Side-chain substitutions in a minibinder against an anti-anti-sigma factor

A phenylalanine set in a loop marks the binding site on this target, an anti-anti-sigma factor from Bacillaceae. Beside it lies a largely nonpolar helical surface bordered by charged residues.

Target sequence: MSIKMSDEQIGVNHTTVFVEGELDIFTIETLIEKIDRLSVTRCNVNLDGVTFIDSSGIGLLIRKVMDWKEEGRILTISDMQPVVYEVMEEMGAFIILEEVYSQ

Starting 64-residue minibinder: MRRKRRFRRFIRFLLREFFRRLRRSGPELTPEEKLEKFLEFIERIAEAEDEEEARRIFEEMASQ

The two are predicted to dock like this:
Amino acid sequence: MSIKMSDEQIGVNHTTVFVEGELDIFTIETLIEKIDRLSVTRCNVNLDGVTFIDSSGIGLLIRKVMDWKEEGRILTISDMQPVVYEVMEEMGAFIILEEVYSQ
Amino acid sequence: MRRKRRFRRFIRFLLREFFRRLRRSGPELTPEEKLEKFLEFIERIAEAEDEEEARRIFEEMASQ
């Protein structure tokens, strides 16, 4: 087991999910399943505790952001450590996210 | 246990290599198009049961 999660309900339809550990193709599924079980309309994924993520983890997370947008829901990502931020920049994640949120 | 770790490491290696080649494929694809291709590879490689199958999938998709 390489990730731990907790959540904090901000309001009746707004949750923050805190993630700790390493996110890769094998562990990201646990986070996605947690997100999929949420009934809130707005969720923030706080990545402050994430010490490693690869492009597959970022890619799948971005797909989930796009899926929520199509459902009229908002999924955001925050508090990236420098190593995570670098991966996101390399794959153009911020360009994609900016486009999704501007619509 | 050791077999699972080696297999997972190999999968991570292939994912990193596939993405590196996508990034180097030049400006023909938008970031969204590159993401879509990468997600397709992720889906295919997730079905692989061993290193030989994973390598075949990589070779097939990276040549496109």

All structures and binding effects described here were computed, not measured. Initially, the binder's first helix lay along target Asp24, Ile25 and Phe26 and reached Glu90 and Met91. Its second helix covered the target from Ser55 to Arg63, along with Ile95 and Ile96. Substitutions always refer to the binder, and each step was built on and compared with the best design so far.

Step 1. L39A/I42A weakened predicted binding. In the second helix, Leu39 had rested on target Gly59, Leu60 and Arg63, and Ile42 on target Ile25, Ser56 and Leu60. The variant could not be placed reliably, perhaps because alanine was too short to cover this patch. It was discarded.

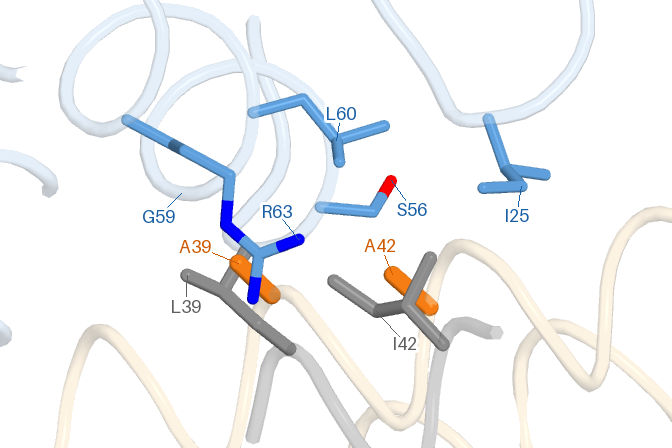
L39A/I42A near target Ile25, Ser56, Gly59, Leu60 and Arg63, with old side chains gray, new ones orange and target residues blue. Here and below, any dashes link polar atoms that lie close in one sampled model; the text goes by what most predictions agree on, which may be fewer bonds.

Step 2. With F38L, computed binding went up. Phe38, in the second helix, had touched target Ser55 and Ser56, whereas leucine touched only Ser55. Binder Arg12 also gained packing against target Met1 and Asp24. The smaller side chain may have let the binder settle better, and it was kept.

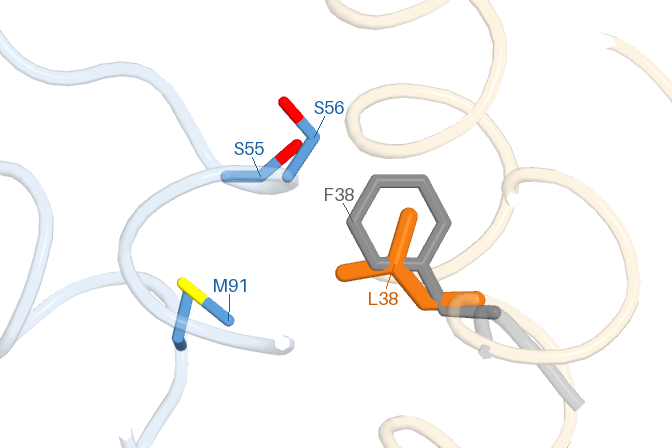
F38L beside target Ser55, Ser56 and Met91.

Step 3. L35F/L38F sharply decreased predicted affinity and was dropped. Leu35 had fitted against target Gly59, Ile62 and Ile96, but the variant had no dependable binding mode. Since the starting design had tolerated Phe38, the likelier cause was a ring too bulky for position 35.

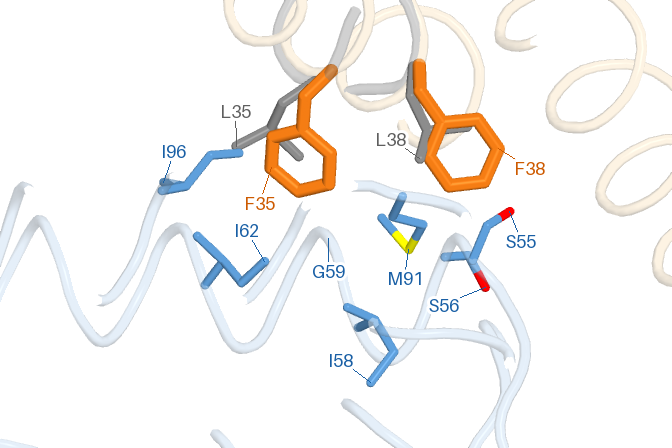
L35F/L38F laid onto the earlier design's pose, near target Ser55, Gly59, Ile62 and Ile96.

Step 4. Predicted binding was much stronger with E32L/K34R. Glu32, early in the second helix, had touched target Ile96 while lying near the like charge of target Glu99. Leucine removed that charge, kept Ile96 and reached target Met66. Position 34 made no lasting contact either way, so Leu32 probably mattered more, although it was not tested alone. Both were carried forward.

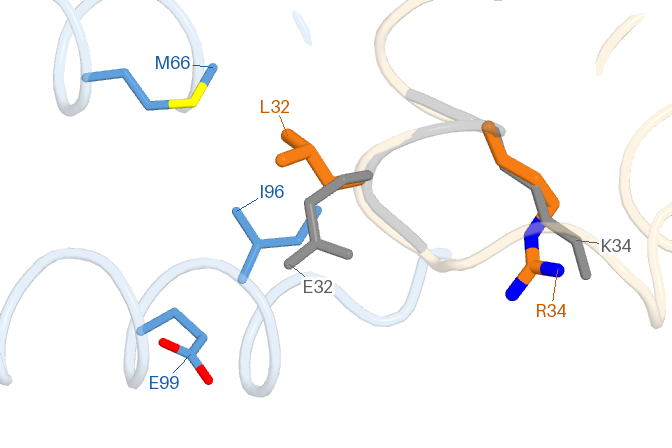
E32L/K34R with target Met66, Ile96 and Glu99.

Step 5. L32Y/I42L lowered computed binding. Tyr32 hydrogen-bonded to target Glu99 but gave up Met66, and Leu42 held target Ser56 and Leu60 but lost Ile25. An exposed hydrogen bond may have been poor compensation for the lost nonpolar packing. Neither substitution was retained.

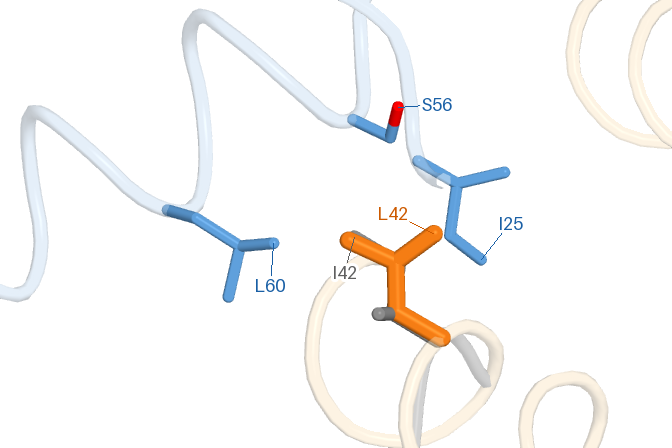
I42L beside target Ile25, Ser56 and Leu60.

Step 6. Predicted affinity decreased steeply with L38K. Leucine had sat against target Ser55, and with lysine no trustworthy complex emerged. Burying a charge in this part of the interface was plausibly costly, and Leu38 stayed.

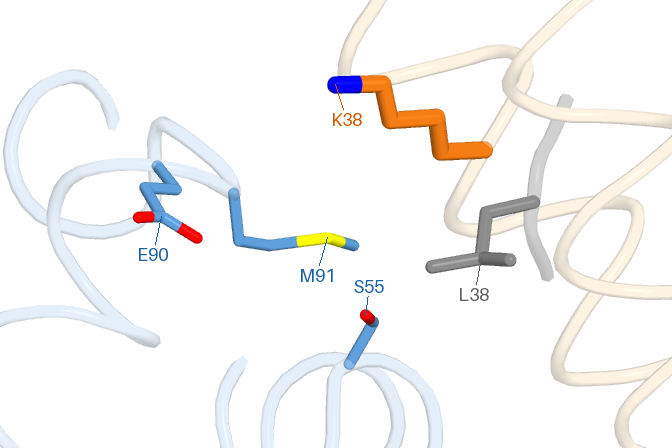
L38K near target Ser55, Glu90 and Met91.

Step 7. R16L/F19I, both in the first helix, strengthened predicted binding. Arg16 had lacked a steady partner, whereas leucine packed against target Asp54 and Val87. Ile19 kept target Met91 but not the phenylalanine's contacts with Ser55 and Glu90. Binder Arg20 gained a salt bridge to target Glu90, and binder Leu15 a backbone hydrogen bond to target Ser55. A closer fit of this helix apparently outweighed losses along the second, including a salt bridge from binder Glu43 to target Arg63. The pair was adopted.

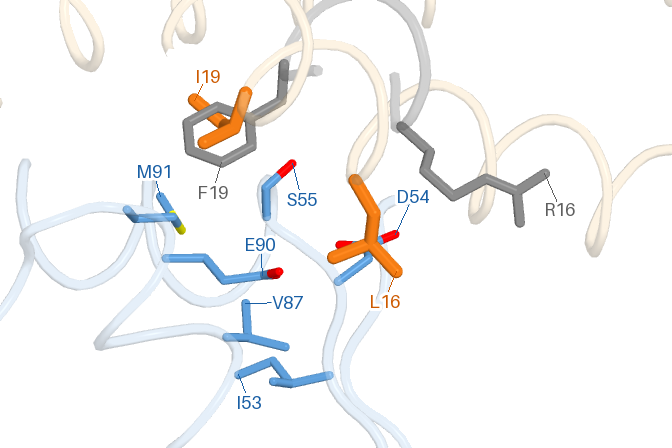
R16L/F19I among target Asp54, Ser55, Val87, Glu90 and Met91.

Step 8. Computed binding went far down with P31L/I42M, which was set aside. Pro31, at the start of the second helix, had nestled against target Gly92, Ile95 and Ile96, and Ile42 against target Ile25, Ser56 and Leu60. The variant's placement was uncertain. Both replacements were more flexible, and either could have loosened the fit.

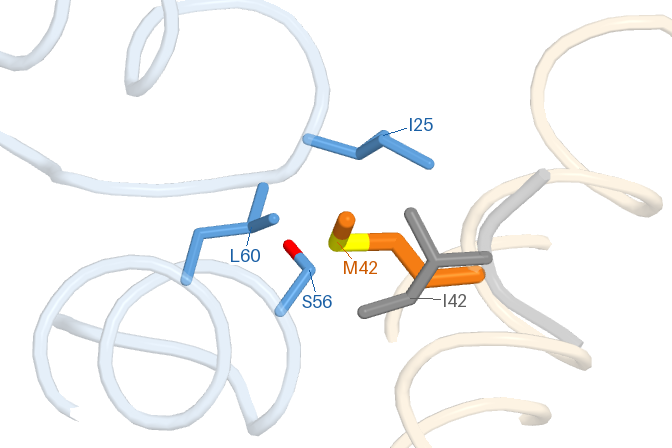
I42M laid onto the earlier design's pose, near target Ile25, Ser56 and Leu60.

Step 9. A46S/S63A left predicted binding essentially unchanged and was not kept. Position 46, in the second helix, only grazed target Ile25 as either residue, and position 63, in the third, stayed clear of the target.

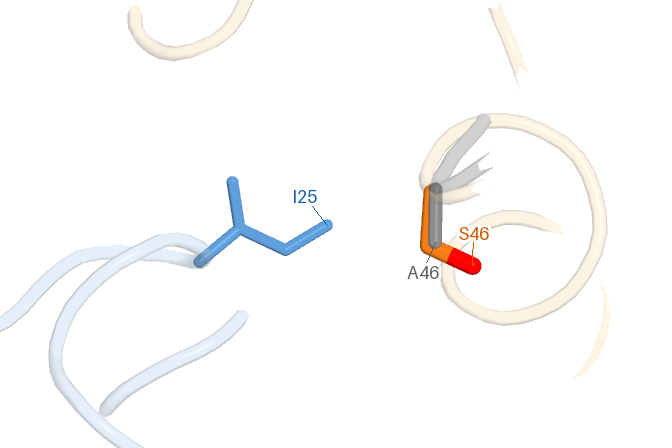
A46S beside target Ile25.

Step 10. Predicted affinity held about level with R3G/K37R. Neither position, in the first and second helix respectively, engaged the target before or after. The best design so far was unchanged.

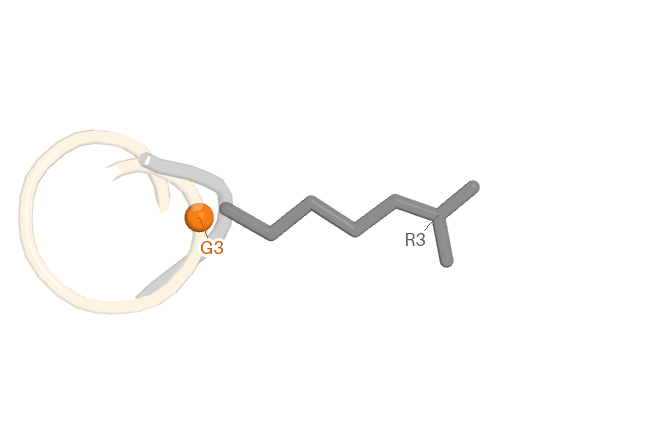
R3G, with no target residue close enough to be drawn.

Step 11. R12I/L16R decreased predicted affinity. In the first helix, Ile12 still packed against target Asp24 and Phe52 but could not form arginine's salt bridges to Glu22 and Asp24. Arg16 paired with target Glu90 and gave up leucine's packing on Asp54 and Val87. The new salt bridge seemingly did not repay these losses, and the variant was dropped.

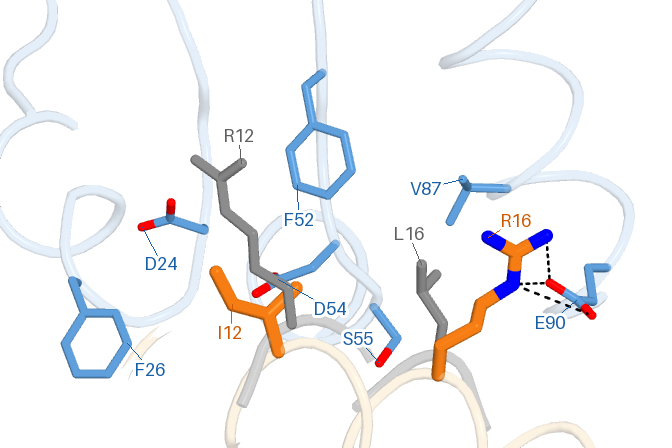
R12I/L16R with target Asp24, Phe52, Asp54, Val87 and Glu90.

Step 12. Predicted binding was far weaker with P31L/L39M. Leu31 touched the same target residues as proline, and Met39 added target Gly59 and Leu60 to Arg63, although binder Leu35 lost target Ile96. The contacts did little to explain so large a drop; proline's rigid backbone may have been missed. Neither change was kept.

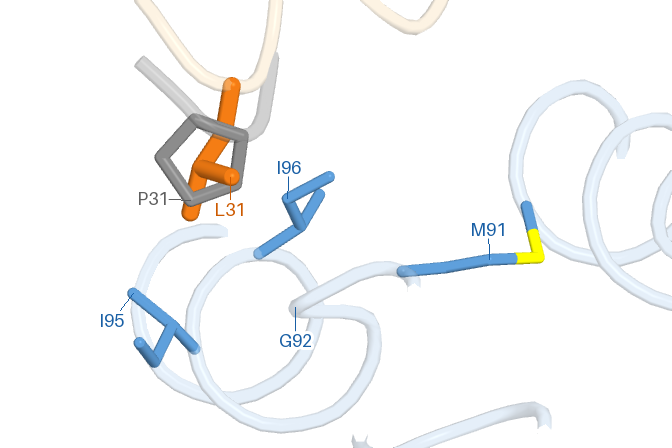
P31L against target Met91, Gly92, Ile95 and Ile96.

Step 13. With R3G/A46S, computed binding scarcely moved. Position 3 again made no steady contact, and position 46 still only brushed target Ile25. The pair was not adopted.

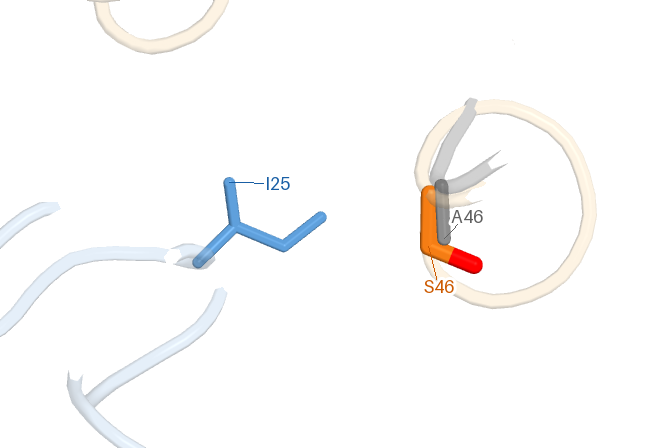
A46S next to target Ile25.

Step 14. R3G/G26K increased predicted affinity. Neither position 3 nor position 26, in the binder's loop, contacted the target steadily, but binder Arg23 gained a hydrogen bond to the backbone of target Glu90. Because R3G had appeared in two neutral pairs, an indirect effect of Lys26 on the loop was the likelier explanation. Both were carried forward.

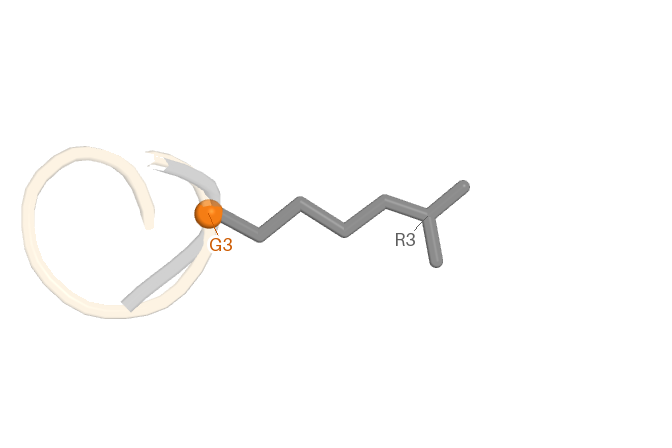
R3G, with no target residue near enough to appear.

Step 15. R8Y/I42K greatly weakened predicted binding and was discarded. Tyr8, in the first helix, kept arginine's packing on target Met1 and Phe26 but lost its salt bridge to Asp24, and binder Phe7 came off Phe26. Lys42 paired with target Glu29 and touched Ile25 but left Leu60. Both the lost salt bridge and a charge beside a nonpolar patch may have contributed.

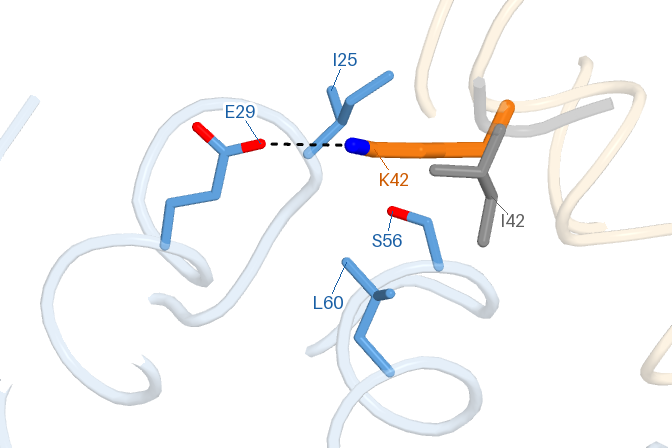
I42K with target Ile25, Glu29, Ser56 and Leu60.

Step 16. Computed binding dropped steeply with F7K/R12I. Phe7, in the first helix, had packed against target Phe26, whereas lysine found no partner. Ile12 touched target Asp24, Phe26, Phe52 and Asp54 but again lost the salt bridges to Glu22 and Asp24. Its wider packing apparently could not replace the aromatic and charged pairings, and neither change was retained.

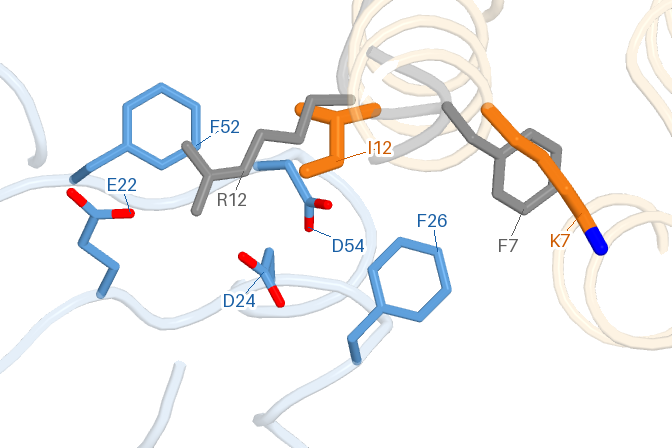
F7K/R12I with target Glu22, Asp24, Phe26, Phe52 and Asp54.

Step 17. Predicted affinity decreased with L38Y. Tyrosine packed against target Met91 instead of Ser55. Despite some new packing nearby, binder Leu15 lost target Ser56 and binder Arg23 lost its hydrogen bond to target Glu90. As with the original phenylalanine, a ring seemed to suit this space less well, and Leu38 stayed.

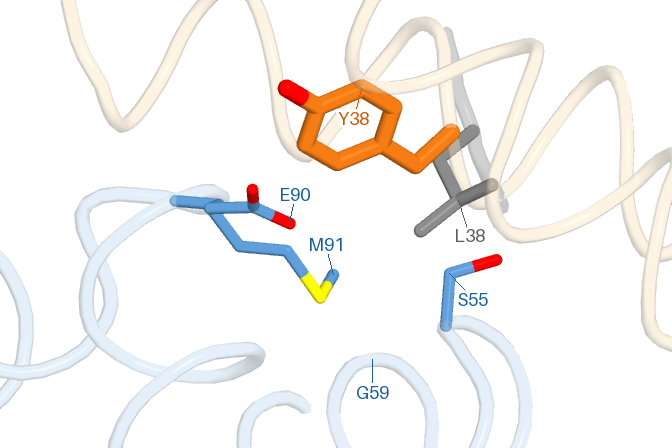
L38Y near target Ser55, Gly59, Glu90 and Met91.

Step 18. P31L/L35M made predicted binding much weaker and was not kept. Leu31 preserved proline's contacts, while Met35 exchanged target Ile62 for Met91. Binder Ile19 lost target Met91 and binder Leu32 lost target Met66, though other contacts formed around binder Leu39 and Glu43. Every variant containing P31L had fared poorly, which implicated that substitution, although it was never tested alone.

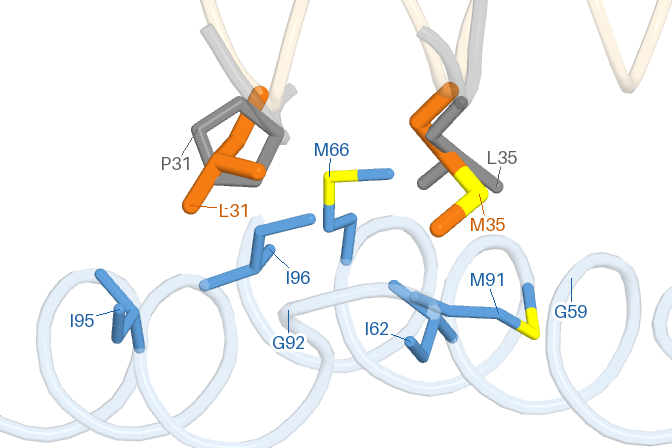
P31L/L35M among target Gly59, Ile62, Met66, Met91, Gly92, Ile95 and Ile96.

The best design overall came from step 14 and carried R3G/R16L/F19I/G26K/E32L/K34R/F38L. Its interface was modelled with confidence, and its predicted binding was far stronger than that of the starting design.

Final sequence: MRGKRRFRRFIRFLLLEFIRRLRRSKPELTPLERLEKLLEFIERIAEAEDEEEARRIFEEMASQ

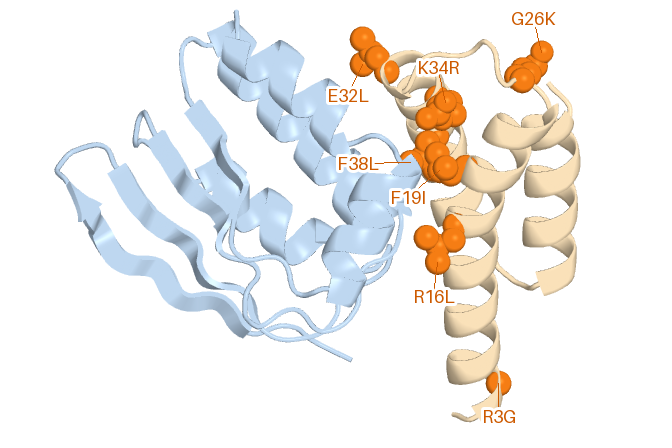
The whole final complex, with the target pale blue, the binder pale orange and side chains that differ from the start as orange spheres.

The predictions favored a binder with an aliphatic center and positive charges facing the target's acidic edges. On the first helix, this meant Phe7 and Ile11 against target Phe26, Arg8 and Arg12 toward the acidic Glu22 and Asp24 loop, and Arg20 and Arg23 at target Glu90. Between them, binder Leu15, Leu16 and Ile19 covered target Ile25, Val87 and Met91. On the second helix, the preferred set was Pro31 against target Gly92, Ile95 and Ile96, Leu32 at Met66, Leu35 over Gly59 and Ile62, Leu38 at Ser55, Leu39 at Arg63 and Ile42 at Leu60. Lys26 in the binder's loop may have helped indirectly, while the changes tried at positions 3, 37, 46 and 63 appeared to matter little.

The clearest things to avoid were a charge or an aromatic ring at binder position 38 and a ring at 35. Evidence from paired substitutions also argued against an acid at 32, near target Glu99, and against replacing Phe7, Arg8, Arg12, Pro31, Leu39 or Ile42. Added contacts alone did not ensure stronger predicted binding.